Client: The target is an SCP domain-containing protein from Bacillota, with this sequence: MTMLISLSSISAFAAAGTAPTVNSSYEERVVQLVNIERQKNGLPSLHLDRAISDVAGTKSRDMAVNNYFAHYSPTYGMASDMLLKFGITWSTWGENIASGQDTPEIVVSEWMHSPTHKANILSPNFTFIGVGYYVDSSGTPYWTQMFTSDEK

The starting minibinder is: MSEEKKEKVEAMKEFFYQSGGPDVLKAYLEENPSKEGWEVVREAIEEFPSEAARKALEKALKELQ

Folding the sequences together gives this model.
């Protein structure tokens, strides 16, 4: 048995033929849509940060697994605290959450039609974004965006 | 604290859950420049449960004074 068998297993996963094989994901699509909205408003694009996306993904899973929908996590606290616990520093932060929207297009559209959520997406004080998407055992999707300033 | 002021403090704290940068403080104080407006902001920061967020908000508030 050689190490090549393990690599073949990885290749077989990539050849599963589902939507992820095109290198797009719902998380990346949300960032693309956010940056389209920002461009329409004369704002610089936000930079997708994978470490922030890992935190946002943890938040979405936390809400789904522990059956709550709120900015405050009983386990992790607020986004501000959670980012610090995961080693991400900030001078300011923002968080948008959603539950039930089936596609990136729907969730970004709904956030843009909500004044407080839109304010985060269009804030000139953020530089980085991360996005987390998780579907619970009932098929309910959870979405989290987290934003940070220049000073990570 | 009056019931009306307490409601304003709770409303300000709800904004801090979603966004805690100086933009929230600045926007509120521009619309509420009175002594009561500043008292609402200080009380909301003091009551906010996240220590890291409180420190950042206090720094932002000092910069606005």
């Amino acid at each position: 048995m050689t190490m090549l068998i393990s690599l073949s297993s990885i290749s077989a996963f990539a050849a599963a033929g589902t939507a992820p094989t095109v290198n797009s994901s719902y998380e990346e699509r949300v960032v693309q849509l956010v940056n389209i909205e920002r461009q329409k408003n004369g704002l610089p694009s936000l930079h997708l940060d994978r470490a922030i996306s890992d935190v946002a993904g943890t938040k979405s899973r936390d809400m789904a697994v522990n059956n709550y929908f709120a900015h405050y996590s009983p386990t992790y606290g607020m986004a501000s605290d959670m980012l610090l616990k995961f080693g991400i520093t900030w001078s300011t932060w923002g968080e948008n959450i959603a539950s039930g929207q089936d596609t990136p297009e729907i969730v970004v559209s709904e956030w843009m039609h909500s004044p407080t959520h839109k304010a985060n997406i269009l804030s000139p004080n953020f530089t980085f974004i991360g996005v987390g998407y998780y579907v619970d055992s009932s098929g309910t999707p959870y979405w989290t965006q987290m934003f940070t300033s220049d000073e990570k | 604290m009056s019931e009306e002021k307490k409601e304003k403090v709770e409303a300000m704290k709800e904004f801090f859950y979603q966004s805690g940068g100086p933009d929230v403080l600045k926007a509120y104080l521009e619309e509420n420049p009175s002594k009561e407006g500043w008292e609402v902001v200080r009380e909301a920061i003091e009551e906010f449960p996240s220590e890291a967020a409180r420190k950042a908000l206090e720094k932002a508030l000092k910069e606005l004074q």

Consultant: Every structure and every effect on binding discussed here is a computed prediction, not a measurement.

Client: The first step edits the binder with Gln18Glu. How does it fare?

Consultant: It scores below the start, which remains the incumbent. Binder Gln18, in helix 1, lies against target His71 and Thr116 and hydrogen-bonds to Asn96 and Thr116, while its backbone bonds to target Glu95 and Asn120. The variant has no reliable pose. Glutamate is similar in shape but adds a charge and lacks the amide's hydrogen-bond donor, which this site may need.

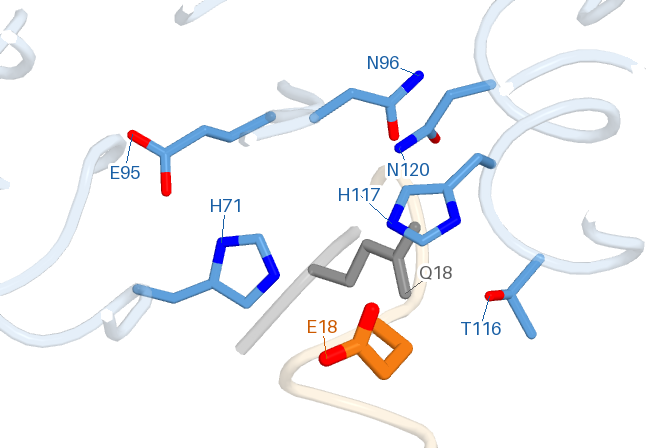
Gln18Glu laid onto the earlier pose, with the old side chain in gray, the new in orange, and target residues including His71, Asn96 and Thr116 in blue. Throughout, dashed lines are the polar contacts of just the one model drawn; the description keeps to bonds found in a majority of the models.

Client: What about Gly21Asp?

Consultant: That is predicted to be strongly beneficial, and it becomes the incumbent. In the loop after helix 1, binder Gly21 offers only a backbone hydrogen bond to target Thr92. Aspartate keeps it and adds bonds to target Ser123 and Asn125, loop residues whose donor groups suit a carboxylate. This probably anchors the binder's loop. Binder Pro22 and Leu57 also come to rest on target Thr92 and Trp93, respectively.

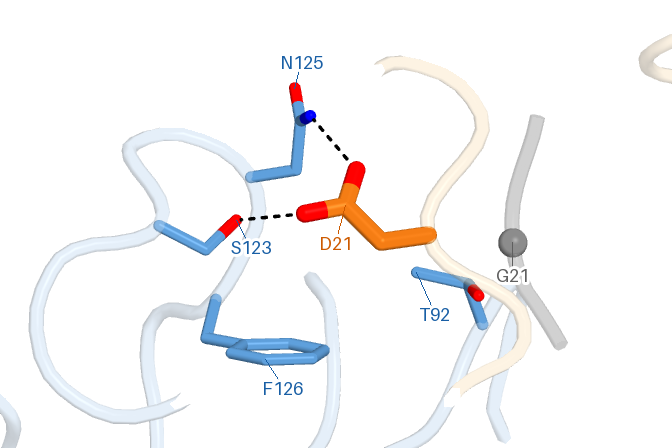
Gly21Asp beside target Thr92, Ser123, Asn125 and Phe126.

Client: How does Gln18Met+Asp21Tyr+Phe48Trp compare?

Consultant: It scores far below the incumbent and cannot be placed with confidence. Methionine lacks the amide that bonds to target Thr116, tyrosine replaces the carboxylate at target Ser123 and Asn125, and tryptophan enlarges a binder loop residue resting on target Met78. Any of these could contribute.

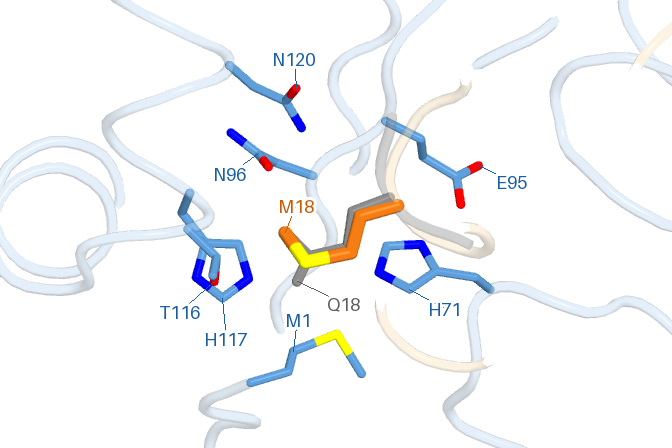
Gln18Met with target residues including His71, Glu95, Asn96 and Thr116.

Client: And Gln18Phe+Ser19Gly+Asp21Ser?

Consultant: This step is predicted to be deleterious. Binder Phe18 keeps the backbone bonds and meets target His71, Thr116 and His117, but loses the side-chain bond to Thr116. Binder Gly19 gives up serine's bond to target Asn120. Binder Ser21 still bonds to target Ser123 and Asn125 and also touches Phe126. The added packing may not repay the lost polar contacts, though the edits cannot be judged separately.

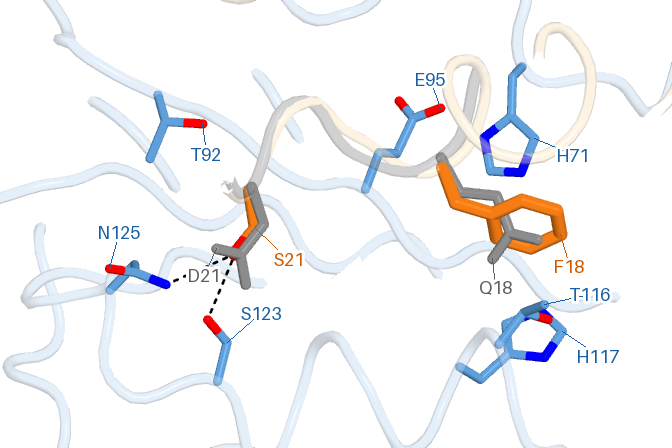
Gln18Phe and Asp21Ser near target His71, Thr116, His117, Ser123 and Asn125.

Client: What does Gly20Asn do?

Consultant: It scores far below the incumbent. Binder Gly20 uses its backbone to bond to target Thr92 and to Trp93, a strand residue. Asparagine keeps the Trp93 pairing and adds bonds to the target backbone at Ser91 and Trp93, but binder Asp21 and Pro22 lose contact with target Thr92. A side chain here probably distorts a closely fitted loop, whatever contacts it adds.

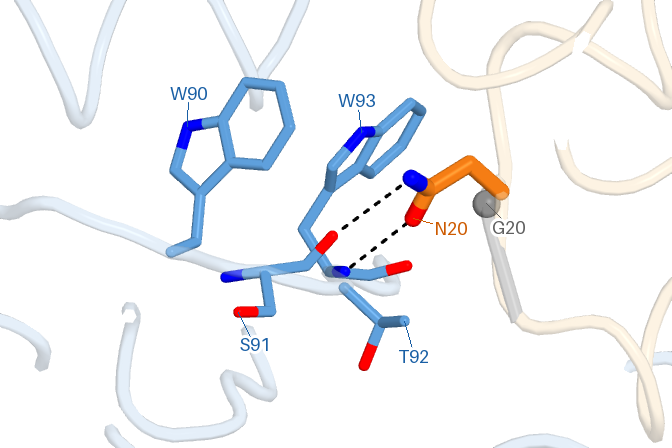
Gly20Asn alongside target Trp90, Ser91, Thr92 and Trp93.

Client: How about Phe15Leu+Phe48Tyr+Ala53Ile?

Consultant: The combination is predicted to be strongly deleterious. In the incumbent, binder Phe15 touches target Thr116, binder Phe48 touches target Met78, and binder Ala53, in helix 4, sits against target Trp93. Branched isoleucine might crowd that last contact, but with no dependable pose for the variant, the cause stays open.

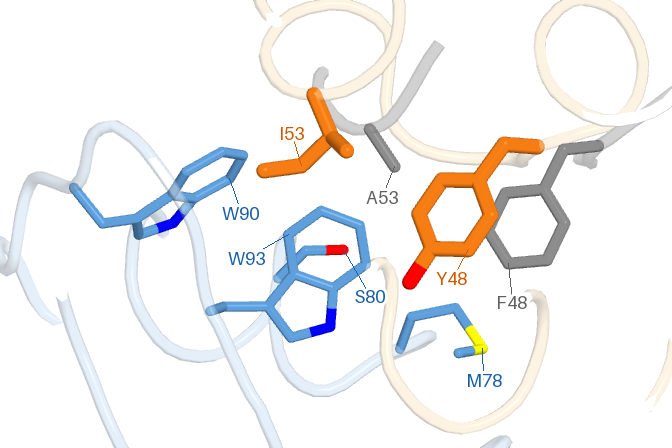
Ala53Ile and Phe48Tyr laid onto the earlier pose, with target Met78, Ser80, Trp90 and Trp93.

Client: What happens with Ser19Gln+Gly20Leu+Ser50Tyr?

Consultant: It scores far below the incumbent, and its placement is uncertain. The edits replace two small hydrogen-bonding residues in the binder's loops, Ser19 at target Asn120 and Ser50 at target Asp81, along with the glycine paired to target Trp93. All are replaced by something bulkier, so crowding is plausible, though no single edit can be blamed.

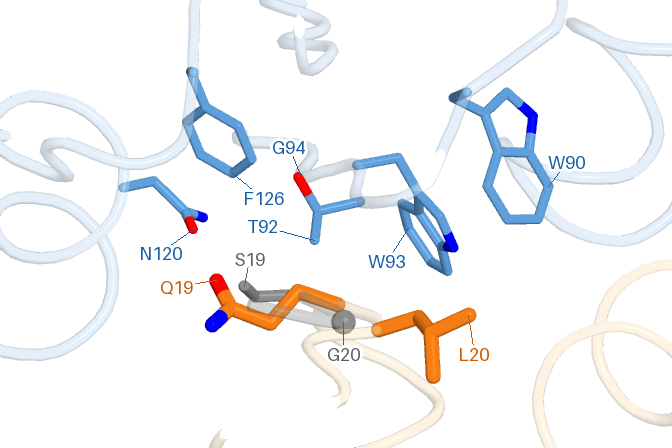
Ser19Gln and Gly20Leu near target Thr92, Trp93, Gly94 and Asn120.

Client: And Phe16Ile+Asp23Leu+Ala53Gly?

Consultant: That is predicted to be neutral, so the incumbent stays. Binder position 16 only grazes the target with either side chain. In helix 2, binder Leu23 trades aspartate's hydrogen bond to target Asn125 for nonpolar contact with target Pro124. Binder Gly53 loses most of alanine's contact with target Trp93, while binder Phe48 reaches that ring and binder Pro49 meets target Tyr72 and Met78. Gains and losses may cancel, or each may matter little.

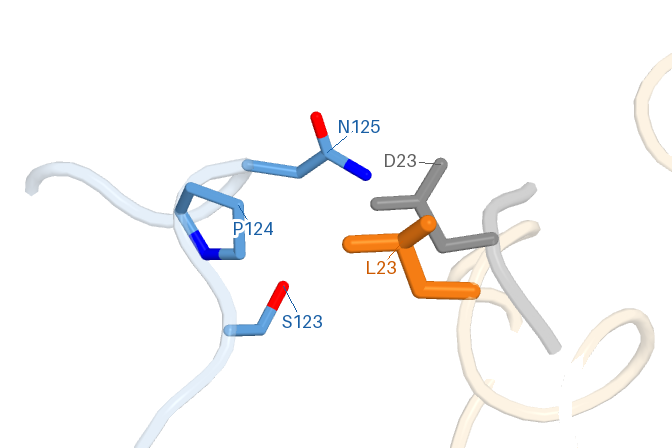
Asp23Leu beside target Ser123, Pro124 and Asn125.

Client: What is the prediction for Gly20Gln?

Consultant: It scores far below the incumbent, with no trustworthy pose to inspect. Taken with asparagine, this suggests that the binder's backbone pairing at target Thr92 and Trp93 works best with glycine, which needs little room and can adopt angles that strain other residues.

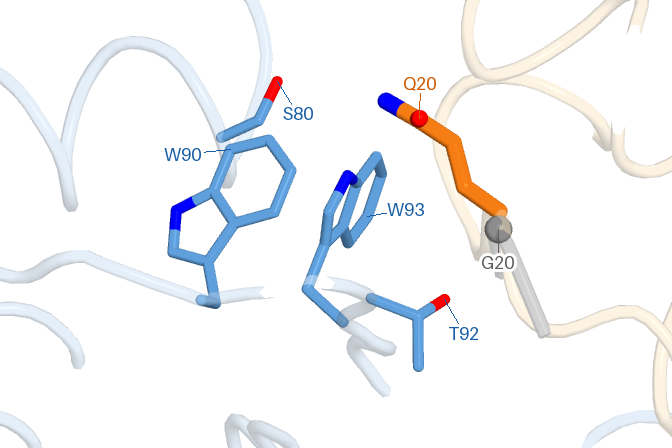
Gly20Gln with target Ser80, Trp90, Thr92 and Trp93.

Client: How does Ala53Leu fare?

Consultant: It is predicted to be strongly deleterious. Where alanine nestles against target Trp93, leucine only brushes target Met78, and the binder shifts. Binder Phe48 leaves target Met78 and binder Ser50 loses its bond to target Asp81, although binder Glu14 finds target Ala70 and His71. The likely reading is that leucine is too large for the space between helix 4 and the target.

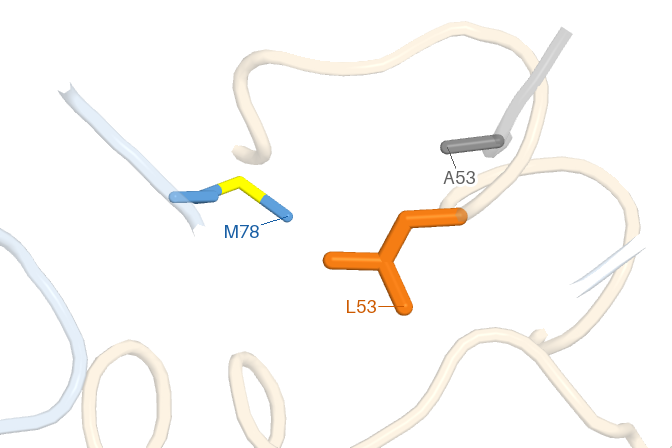
Ala53Leu near target Met78, with the old binder laid onto the new pose.

Client: And Ala56Met?

Consultant: That scores below the incumbent. One turn further along helix 4, methionine keeps alanine's contact with target Trp90 and extends to target Thr92. Meanwhile target Trp93 loses binder Leu57 and gains binder Phe48. The longer side chain may disturb how the helix sits on the tryptophans.

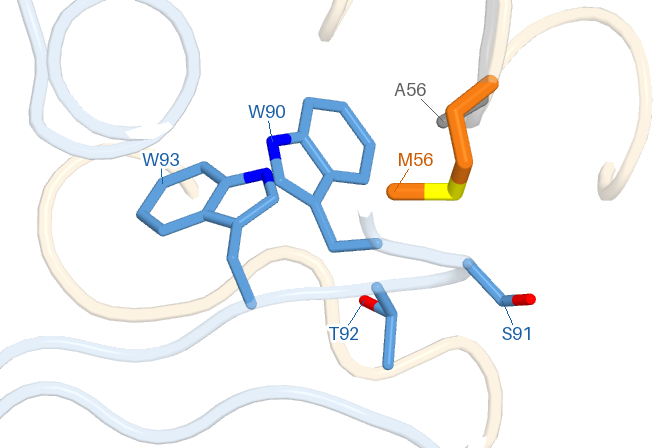
Ala56Met beside target Trp90, Ser91, Thr92 and Trp93.

Client: What comes of Phe48Leu?

Consultant: It scores above the incumbent and takes its place, carrying Gly21Asp along. Leucine preserves the hydrophobic contact with target Met78. Next to it, binder Pro49 settles on target Tyr72 and Met78, and binder Ser50 gains a bond to target Ser80. A smaller side chain may let this loop seat better. Those proline contacts also appear in the earlier neutral step, however, so they are unlikely to be the whole explanation.

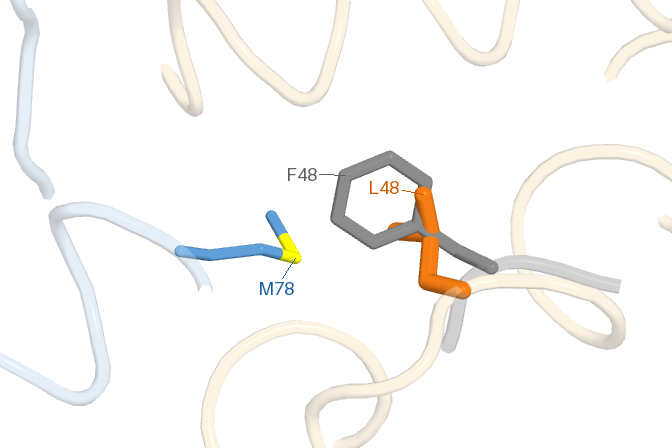
Phe48Leu next to target Met78.

Client: How does Phe16Asp compare?

Consultant: The edit is predicted to be strongly deleterious. Phenylalanine, in helix 1, only skims target Met78 and Trp93. Aspartate instead contacts target Ala70 and His71 and bonds to the backbone of His71 and Tyr72. Its neighbors pay for this: binder Phe15 leaves target Thr116, binder Tyr17 leaves target His71, and binder Gln18 loses its backbone bond to target Asn120. A charge at this hydrophobic position probably unsettles the helix's fit.

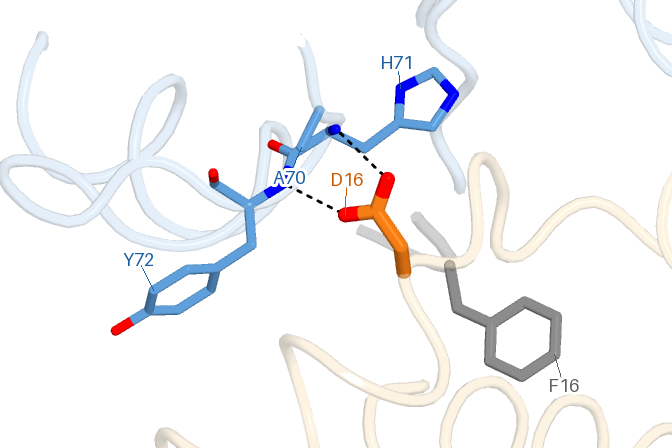
Phe16Asp with target Ala70, His71 and Tyr72, the old binder laid onto the new pose.

Client: What about Asp23Gly?

Consultant: It is predicted to be neutral and is not carried forward. The hydrogen bond to target Asn125 disappears, leaving only a glancing contact. Leucine also drops this bond in a neutral combination, so it seems to contribute little.

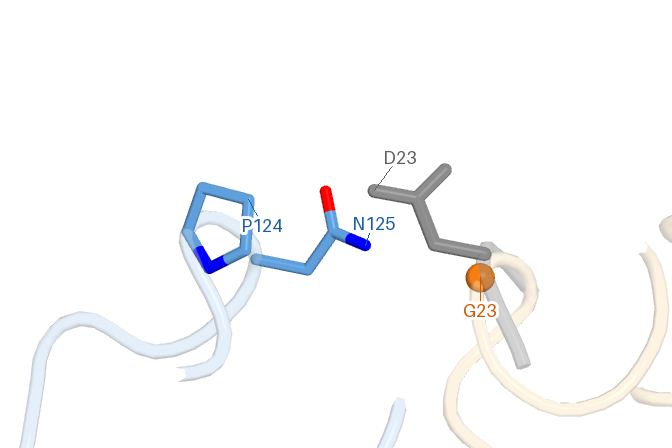
Asp23Gly beside target Pro124 and Asn125.

Client: And Gly20Asn, now that the binder has Leu48?

Consultant: Again it scores far below the incumbent. Asparagine makes the same bonds to the target backbone at Ser91 and Trp93, but this time binder Gln18 loses its hold on target Asn96 and Thr116. In both backgrounds nearby contacts suffer, which supports the idea that the loop's shape depends on glycine.

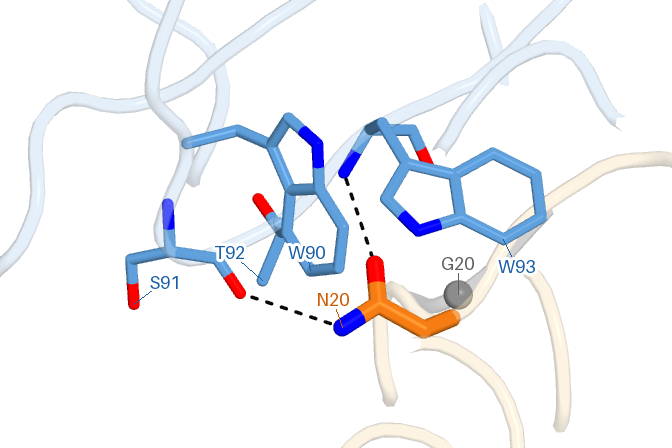
Gly20Asn near target Trp90, Ser91, Thr92 and Trp93.

Client: What does Phe15Val+Phe16Leu+Leu57Val give?

Consultant: This step is predicted to be beneficial, and all three edits enter the incumbent. Each side chain shrinks but stays hydrophobic. Binder Val15 gives up contact with target Thr116, binder Leu16 still just skims the target, and binder Val57 stays on target Trp93.

Elsewhere, binder Ser19 gains a bond to the backbone of target Trp93, binder Asp21 meets target Phe126, and binder Val24 reaches target Thr116. Some contacts go, including the bond from binder Asp23 to target Asn125. Less bulk may let the central loop and helix 2 settle, but the credit belongs to the set.

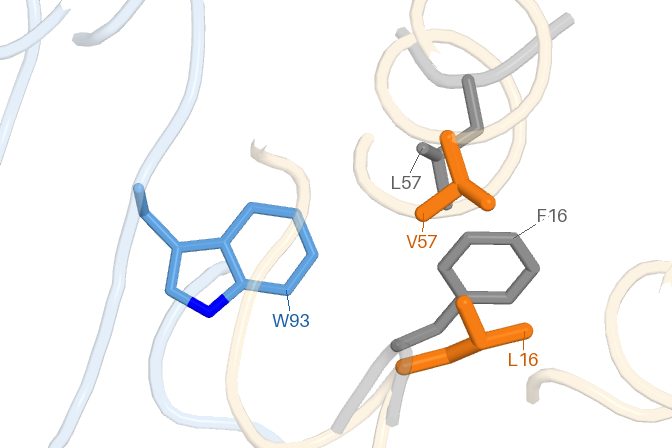
Phe16Leu and Leu57Val around target Trp93.

Client: How about Tyr17Glu+Ser19Gly+Ala52Glu?

Consultant: It scores far below the incumbent. Binder Glu17 still touches target His71 and Met78 but lacks tyrosine's contact with Tyr72. Binder Gly19 forfeits the bonds to target Trp93 and Asn120, while binder Glu52 stays on target Trp90 and adds Leu84. Binder Gln18 and Val24 lose contacts too. The missing bonds and the charges placed near hydrophobic side chains are both plausible causes.

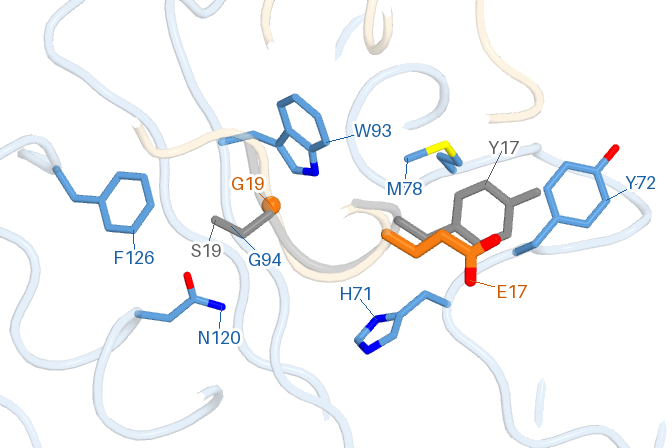
Tyr17Glu and Ser19Gly with target His71, Tyr72, Met78, Trp93 and Asn120.

Client: And Asp21Tyr on its own?

Consultant: That is predicted to be strongly deleterious. Tyrosine bonds to target Asn125 and, through its backbone, to target Thr92, but loses aspartate's bond to target Ser123 and its contact with Phe126. In helix 2, binder Val24 leaves target Ala119 and Asn120, and binder Tyr28 leaves target Thr116. The ring is probably too large for a site that suits a short polar group.

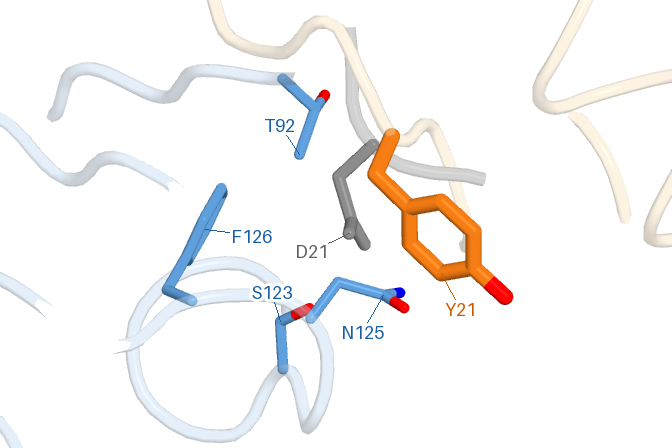
Asp21Tyr beside target Thr92, Ser123, Asn125 and Phe126.

Client: What happens with Ser19Pro+Val24Gln+Ser50Arg?

Consultant: It scores far below the incumbent, and no convincing pose emerges. Proline constrains the loop and removes the serine bonded to target Trp93 and Asn120. Glutamine puts a longer, polar group where valine fits against target Thr116, Ala119 and Asn120. Arginine could in principle pair with target Asp81, but needs far more room than serine. Their separate effects are unknown.

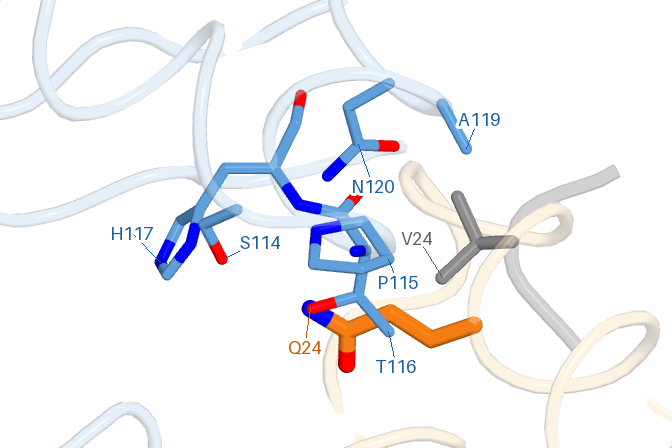
Val24Gln laid onto the earlier pose, near target Pro115, Thr116, Ala119 and Asn120.

Client: Which design ranks best overall?

Consultant: The one carrying Phe15Val+Phe16Leu+Gly21Asp+Phe48Leu+Leu57Val. It scores far above the start, and its interface is predicted with confidence. Its sequence is: MSEEKKEKVEAMKEVLYQSGDPDVLKAYLEENPSKEGWEVVREAIEELPSEAARKAVEKALKELQ

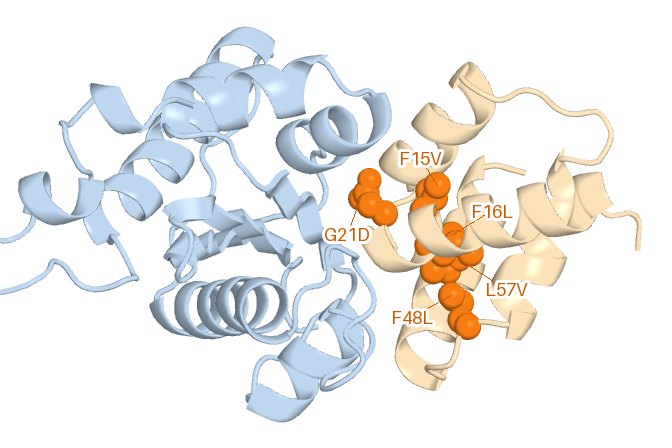
The whole final complex, with the target in pale blue, the binder in pale orange, and side chains that differ from the start as orange spheres.

Client: So what does this target want from a binder?

Consultant: The predictions favor a closely fitted stretch from binder positions 17 to 21. Tyr17 lays its ring against target His71, Tyr72 and Met78. Gln18 offers a neutral amide to target Asn96 and Thr116, Ser19 offers a small hydroxyl near target Trp93 and Asn120, and Gly20 pairs with the target's backbone. Asp21 supplies a short acceptor for target Ser123 and Asn125. Single edits support the choices at 18, 20 and 21, while those at 17 and 19 rest on contacts and combined edits.

Around that stretch, they favor compact hydrophobic side chains on the binder: Val24 against the target helix bearing Thr116, Leu48 on target Met78, and Ala52, Ala53, Ala56 and Val57 over target Trp90 and Trp93. Binder Ser50 adds a polar link to target Asp81, and binder position 23 appears tolerant.

They disfavor a negative charge at binder position 16 or 18, replacing the glycine at 20, a bulky ring at 21, and larger side chains at 53 or 56. Extra contacts at one residue often come at its neighbors' expense, so the predictions favor side chains that leave the rest of the interface seated.